A minibinder against a SnoaL-like domain protein

The surface covered by this binder takes in a helix, parts of several strands and the neighbouring loops of a SnoaL-like domain protein from Gammaproteobacteria. It mixes nonpolar patches with acidic and other polar side chains. All structures and binding outcomes here come from computer prediction, and none has been measured.

Target sequence: MTDQIDTADHILELERMTSRLLATGDVDKMMEYMAEDVKLLNPGMELLVGNHHEKEGLEAARDTEGLDMSFQPTGAEISSSGDMAFAYGEISMKLPDGSQQTEKYVTIWRKKHGKWQVVLQARNANE

Starting binder, 64 residues: SEKEERLRKLLEAFAKAMAKILRRAIEALEEGKDPEEVREKARRKLRAVFDMFIYFYERVARRR

Folding the sequences together gives this model.
């Protein structure tokens, strides 16, 4: 028996854990799971490279009264080499005007030096 | 109208968020922080809030 092998279920666990970090507003801890040069494909804007963009966006969302964001993973798949994976799911948002909107997303994870970090995430609106 | 009221609520929420960023920048200057660093940090935070505001404003404006 070899040591612990990473699986798609492990990636789903990472996604669920970061979802809980978002829910508690612990942006600094979420950033531990973001690669320094993460690629962010956010709707309506240019490609952003760098985890400070994600930190600033998450802080802006947390600090805007009446805005709630959460995400829930639906599934994940891991490469045969065990060092790349993707996960996908849904994003729910309640806006300050009381309305709700939804998006879907994908995250790409890479294992480097024994640690999994997000190297790319994309999201877009369902409408 | 109902749409105008929704957009007004979005404007008010994001105006408050932007005001908080500027107040923190004023405090940083009063604490002796480097003015160029204060400006750049404020610029990045304001851009994040503004981009989020525009994204949601356009969606509310298009609904129904």

The binder has two helices. Helix 1 lies against the target's P96 and D97 loop and reaches its D63 and T64. Helix 2 crosses the target's helix at E56, A60 and A61 and continues to the strand residues M93, L95, Q101 and E103. Each mutant is made from, and compared with, the best design so far, called the incumbent.

1. Carrying A to K at position 13, the binder is predicted to attach to the target less firmly. The binder's A13, in helix 1, rests against the target's P96. With lysine there, no reliable bound arrangement emerges, so its contacts cannot be described. A long, charged side chain may be hard to accommodate where a methyl group meets a proline ring. The starting design remains the incumbent.

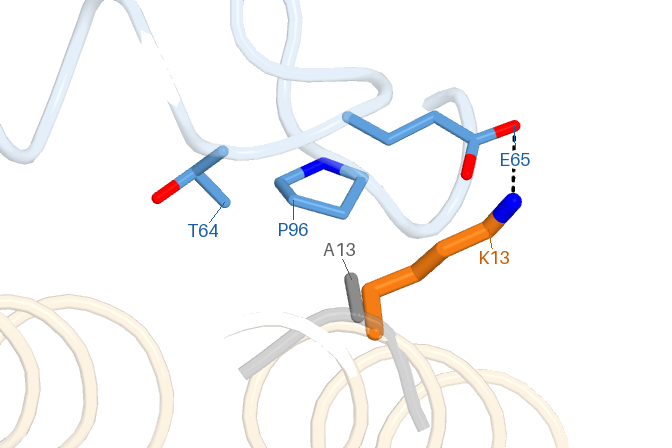
A to K at binder position 13 near target T64, E65 and P96, with the old side chain gray, the new one orange and the target's residues blue. These views use one predicted model apiece and draw its polar contacts as dashes; some don't hold up in repeat predictions, and the text doesn't count them.

2. The pair A to L at position 48 and V to Y at position 60 greatly weakens predicted affinity. Both lie in helix 2, where A48 sits against the target's E56 and V60 only grazes its L95, D97, S99 and Q101. The mutant cannot be placed on the target with confidence. Both mutations add bulk, so crowding is plausible, but the blame cannot be divided between them. Neither is kept.

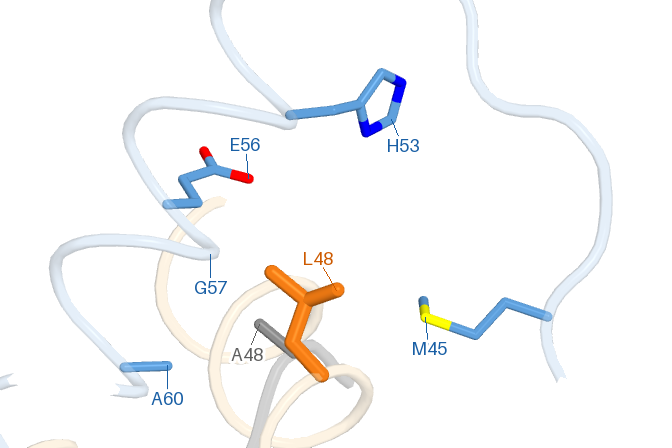
A to L at binder position 48, with target M45, H53, E56, G57 and A60.

3. The modelled interaction between the target and the mutant with K to I at position 9 is essentially unaffected. The binder's K9, in helix 1, leans on the target's D97, and isoleucine touches both P96 and D97. Since the lysine makes no salt bridge here, its charge may contribute little. The incumbent stands.

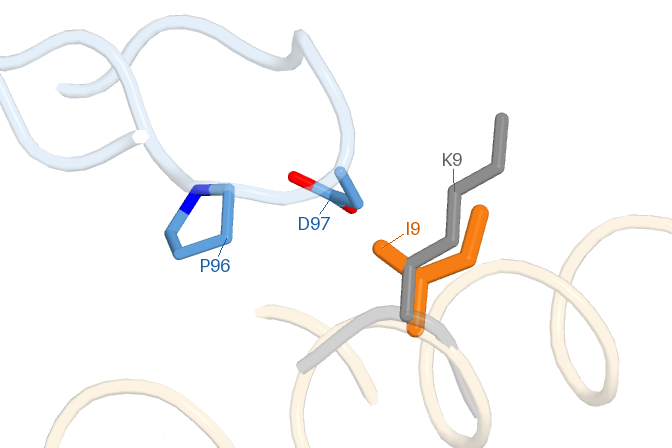
K to I at binder position 9, with target P96 and D97.

4. With A to L at position 13, the binder is expected to hold the target less firmly. The alanine's fit against the target's P96 again gives way to an uncertain placement. Leucine is uncharged yet fares like lysine, which suggests that size is the difficulty. A13 stays.

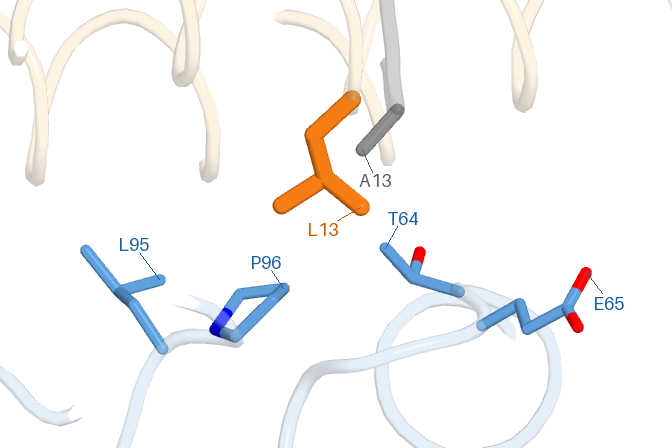
A to L at binder position 13, with target T64, E65, L95 and P96.

5. Combining F to V at position 56 with R to Q at position 59 improves predicted affinity. In helix 2, F56 lies against the target's L67, M93 and L95, whereas valine reaches only L95. The binder's R59 rests on the target's Q101 and forms a salt bridge with E127; glutamine gives up the bridge but stays against Q101 and hydrogen bonds to it. The binder's Y55 also gains a hydrogen bond to target Q101, its R63 gains one to S99, and its V60 meets D97. Smaller side chains may let this end of the helix settle against the strand, though neither mutation can be credited alone. This mutant becomes the incumbent.

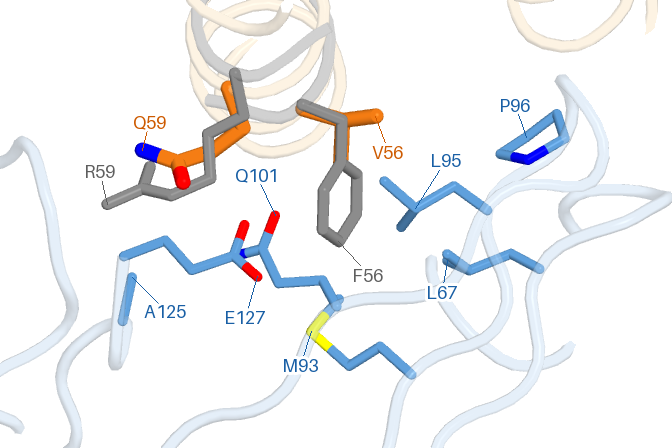
F to V at binder position 56 and R to Q at position 59, with target L67, M93, L95, Q101 and E127.

6. The computed interaction suffers badly with A to R at position 48. The binder's alanine touches the target's E56, while arginine spreads across M45, E56 and G57 without forming a salt bridge to the glutamate. Wider contact need not mean a better fit: the long side chain probably wedges into a place where the two helices need to lie close. The mutation is dropped.

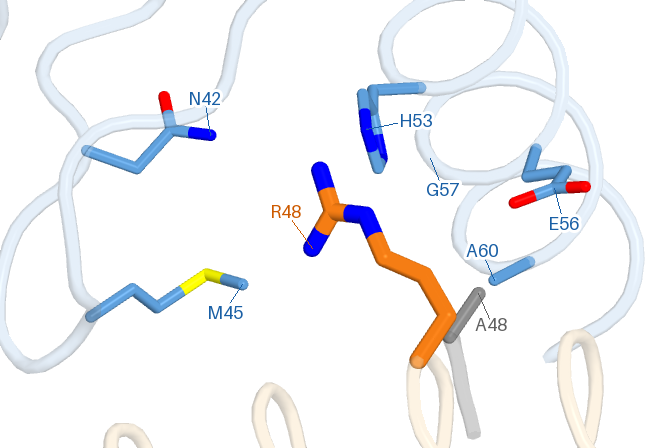
A to R at binder position 48, with target M45, E56, G57 and nearby residues.

7. Carrying M to L at position 52, the binder is predicted to attach more firmly. Both side chains reach from helix 2 to the target's A60, A61 and L67, so the contacts alone do not explain the gain. Leucine is less flexible than methionine and may fill this nonpolar patch at a smaller cost in lost motion. L52 joins the incumbent.

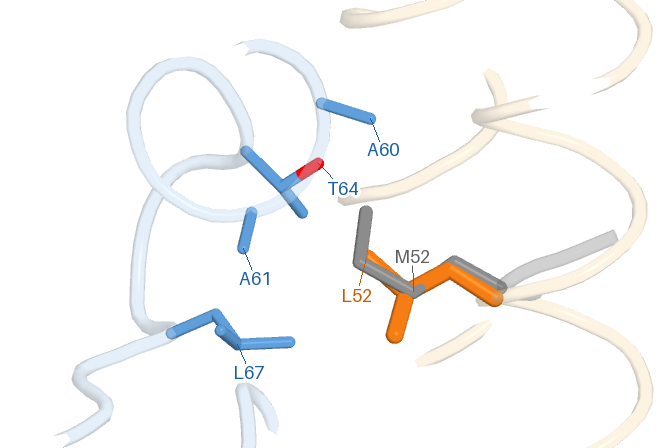
M to L at binder position 52, with target A60, A61, T64 and L67.

8. Making K to I at position 9 together with A to L at position 17 leaves predicted affinity about as it is. This time the binder's I9 only brushes the target's P96 and D97. Further along helix 1, A17 scarcely reaches the target's D63 and T64, and leucine lies against both. There seems to be room here, but a hydrocarbon offers these polar residues no hydrogen bond. Neither mutation is retained.

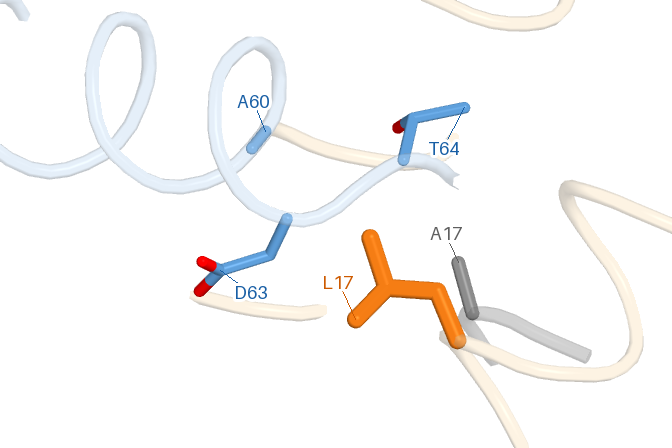
A to L at binder position 17, with target A60, D63 and T64.

9. The modelled interaction suffers greatly with A to L at position 13 plus V to W at position 60. The binder's L13 extends beyond the target's P96 to T64, E65, G66 and L67. Its W60 only skims Q101, where valine skimmed L95, D97 and S99. Helix 1 appears to shift: K9 and L10 lose their hold on the target's P96 and D97 loop, while F14 meets target L67, and K20 and R24 form salt bridges with target E65 and D63. This fits the idea that position 13 lacks room, although the tryptophan's share is unknown. The incumbent is unchanged.

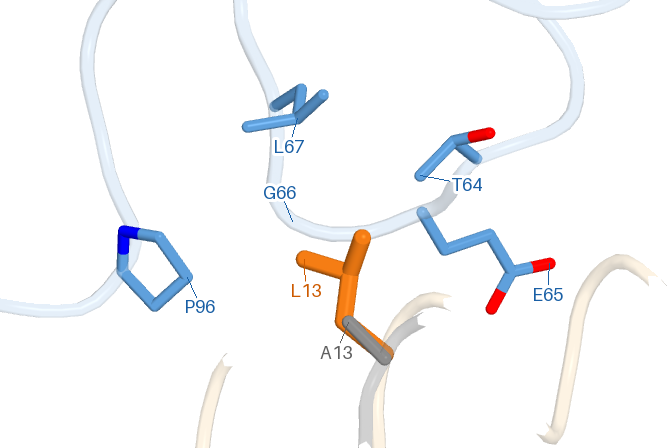
A to L at binder position 13, with target T64, E65, G66, L67 and P96.

10. With V to A at position 49, the binder is expected to attach about as firmly as before. V49, in helix 2, rests on the target's A60, which alanine hardly reaches. That contact seems to matter little. Valine stays.

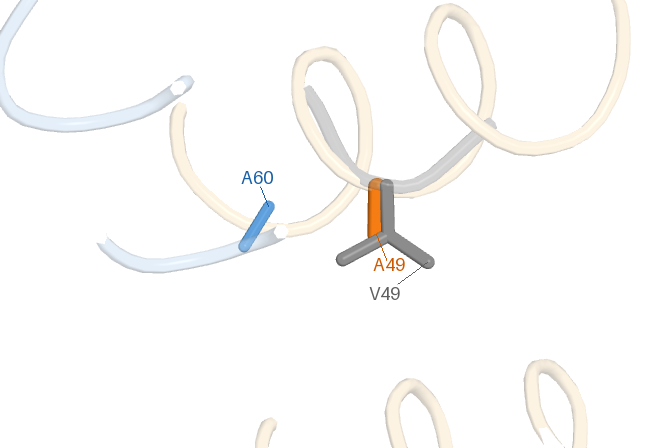
V to A at binder position 49, with target A60.

11. The pair I to E at position 26 and L to V at position 29 improves predicted affinity. Neither of these helix 1 positions touches the target consistently, before or after, and the binder's K45 actually loses its salt bridge to the target's E59. The contacts do not account for the result. An effect on the binder's own fold is possible, but cannot be assigned to either mutation. Both enter the incumbent.

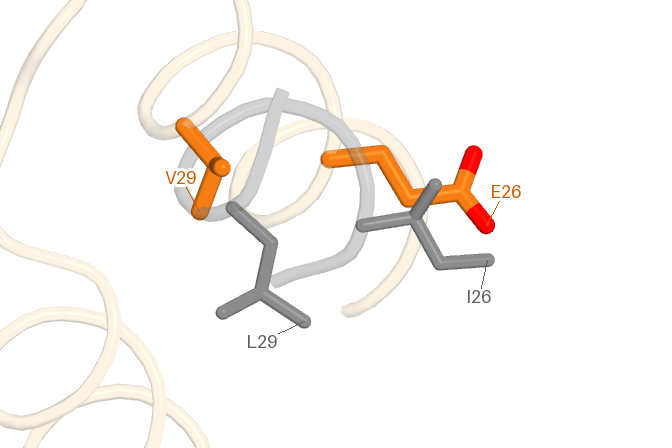
I to E at binder position 26 and L to V at position 29, with no target residue close enough to be drawn.

12. The computed interaction is largely unaffected by R to Q at position 63. The binder's R63, in the tail after helix 2, hydrogen bonds to the target's S99 and Q101 and to the backbone of Q100. Glutamine merely grazes S99 and Q100, while the binder's V60 comes to rest on target D97. Either that contact compensates, or hydrogen bonds from a mobile tail are worth little. R63 is kept.

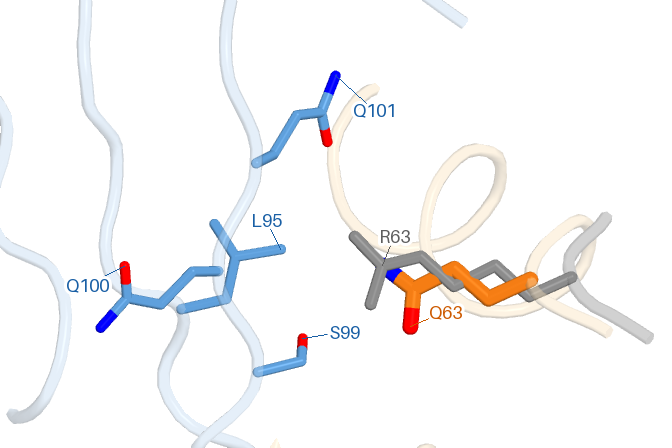
R to Q at binder position 63, with target L95, S99, Q100 and Q101.

13. Carrying A to I at position 48, the binder is predicted to attach far less firmly. Alanine fits against the target's E56, but the isoleucine mutant finds no dependable binding position. As arginine also does badly, the likely problem is bulk, whether charged or nonpolar. A48 remains.

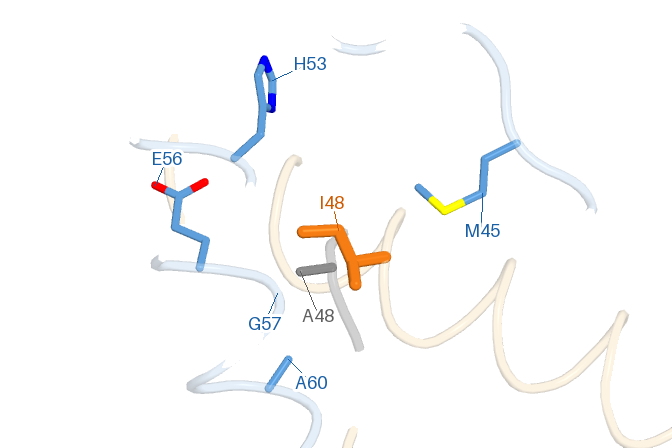
A to I at binder position 48, with target M45, H53, E56, G57 and A60.

14. Combining K to N at position 16 with Y to F at position 55 sharply weakens predicted affinity. At position 16, in helix 1, both side chains make only glancing contact with the target's E65. Y55, in helix 2, lies against the target's P43 and E103 and hydrogen bonds to E103. Phenylalanine touches P43 and M93 but has no hydroxyl to make that bond. The binder's R63 also loses its bonds to target S99 and the Q100 backbone. The missing hydroxyl is the likelier cause, though the pair does not isolate it. Both mutations are discarded.

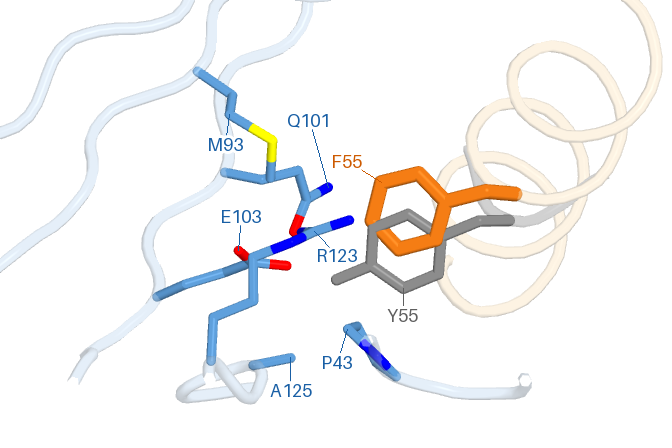
Y to F at binder position 55, with target P43, M93, Q101, E103 and nearby residues.

15. The modelled interaction suffers severely with Y to P at position 55. Proline keeps none of the tyrosine's contacts with the target's P43 and E103, and a new salt bridge from the binder's R63 to target E127 does not make up the loss. Proline also tends to disrupt helices, so both lost contacts and a distorted backbone may contribute. Y55 stays.

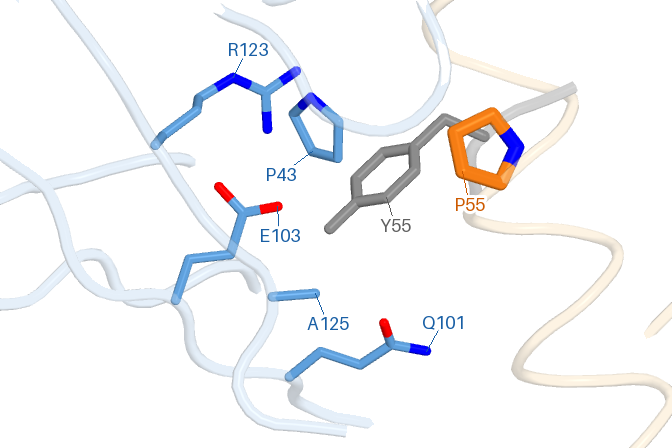
Y to P at binder position 55, with target P43, Q101, E103, R123 and A125.

16. With A to T at position 17, the binder is expected to attach more firmly. Where alanine is almost out of reach, threonine rests on the target's D63 and hydrogen bonds to its backbone and to T64. The binder's K20 also gains a hydrogen bond to the D63 backbone. Leucine reached the same residues in mutant 8 without benefit, so the hydroxyl probably makes the difference. This mutant becomes the incumbent.

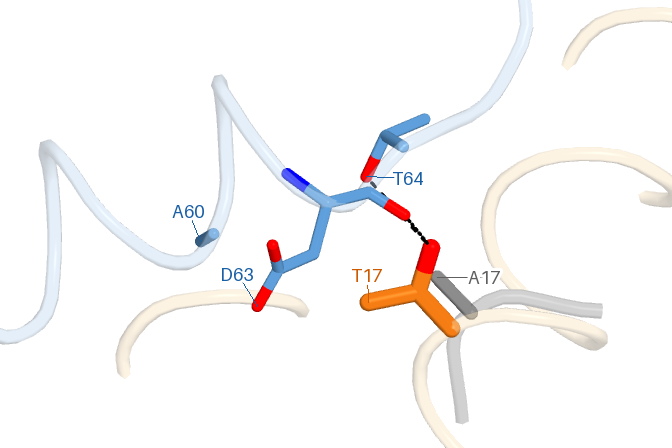
A to T at binder position 17, with target A60, D63 and T64.

The best design overall is mutant 16, which carries T17, E26, V29, L52, V56 and Q59. It is predicted to bind far better than the starting design, with a confidently modelled interface.

Final binder: SEKEERLRKLLEAFAKTMAKILRRAEEAVEEGKDPEEVREKARRKLRAVFDLFIYVYEQVARRR

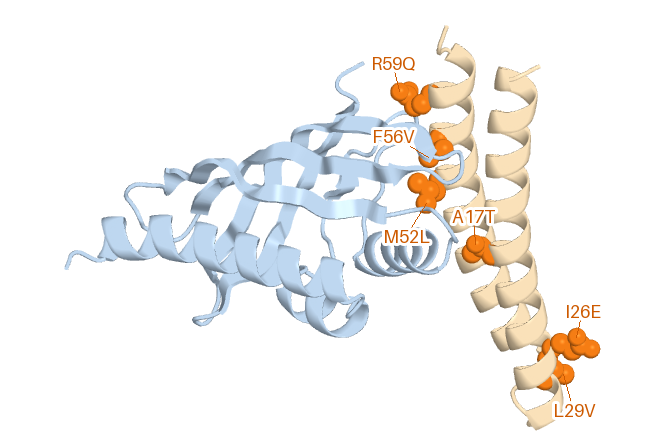
The whole final complex, with the target pale blue, the binder pale orange and the side chains that differ from the start as orange spheres.

What does this target want from a binder? On helix 1, the predictions favor alanine at position 13 against the target's P96, and a small hydrogen-bonding side chain, threonine, at position 17 beside its D63 and T64. Around these, the binder's R6, K9 and L10 cover the P96 and D97 loop, F14 meets T64, and K16 and R24 form salt bridges with the target's E65 and D63.

On helix 2, the predictions favor alanine at position 48 against the target's E56, leucine at 52 on its A60 and A61, and tyrosine at 55, with the ring on P43 and the hydroxyl bonding to Q101 and E103. Valine at 56 and glutamine at 59, facing the target's L95 and Q101, are favored as a pair, as are E26 and V29 away from the interface. Binder positions 9, 49 and 63 tolerate the replacements tried.

The predictions argue against larger side chains at binder positions 13 and 48 and against giving up Y55. Large aromatics at position 60 are suspect, though they appear only alongside other mutations.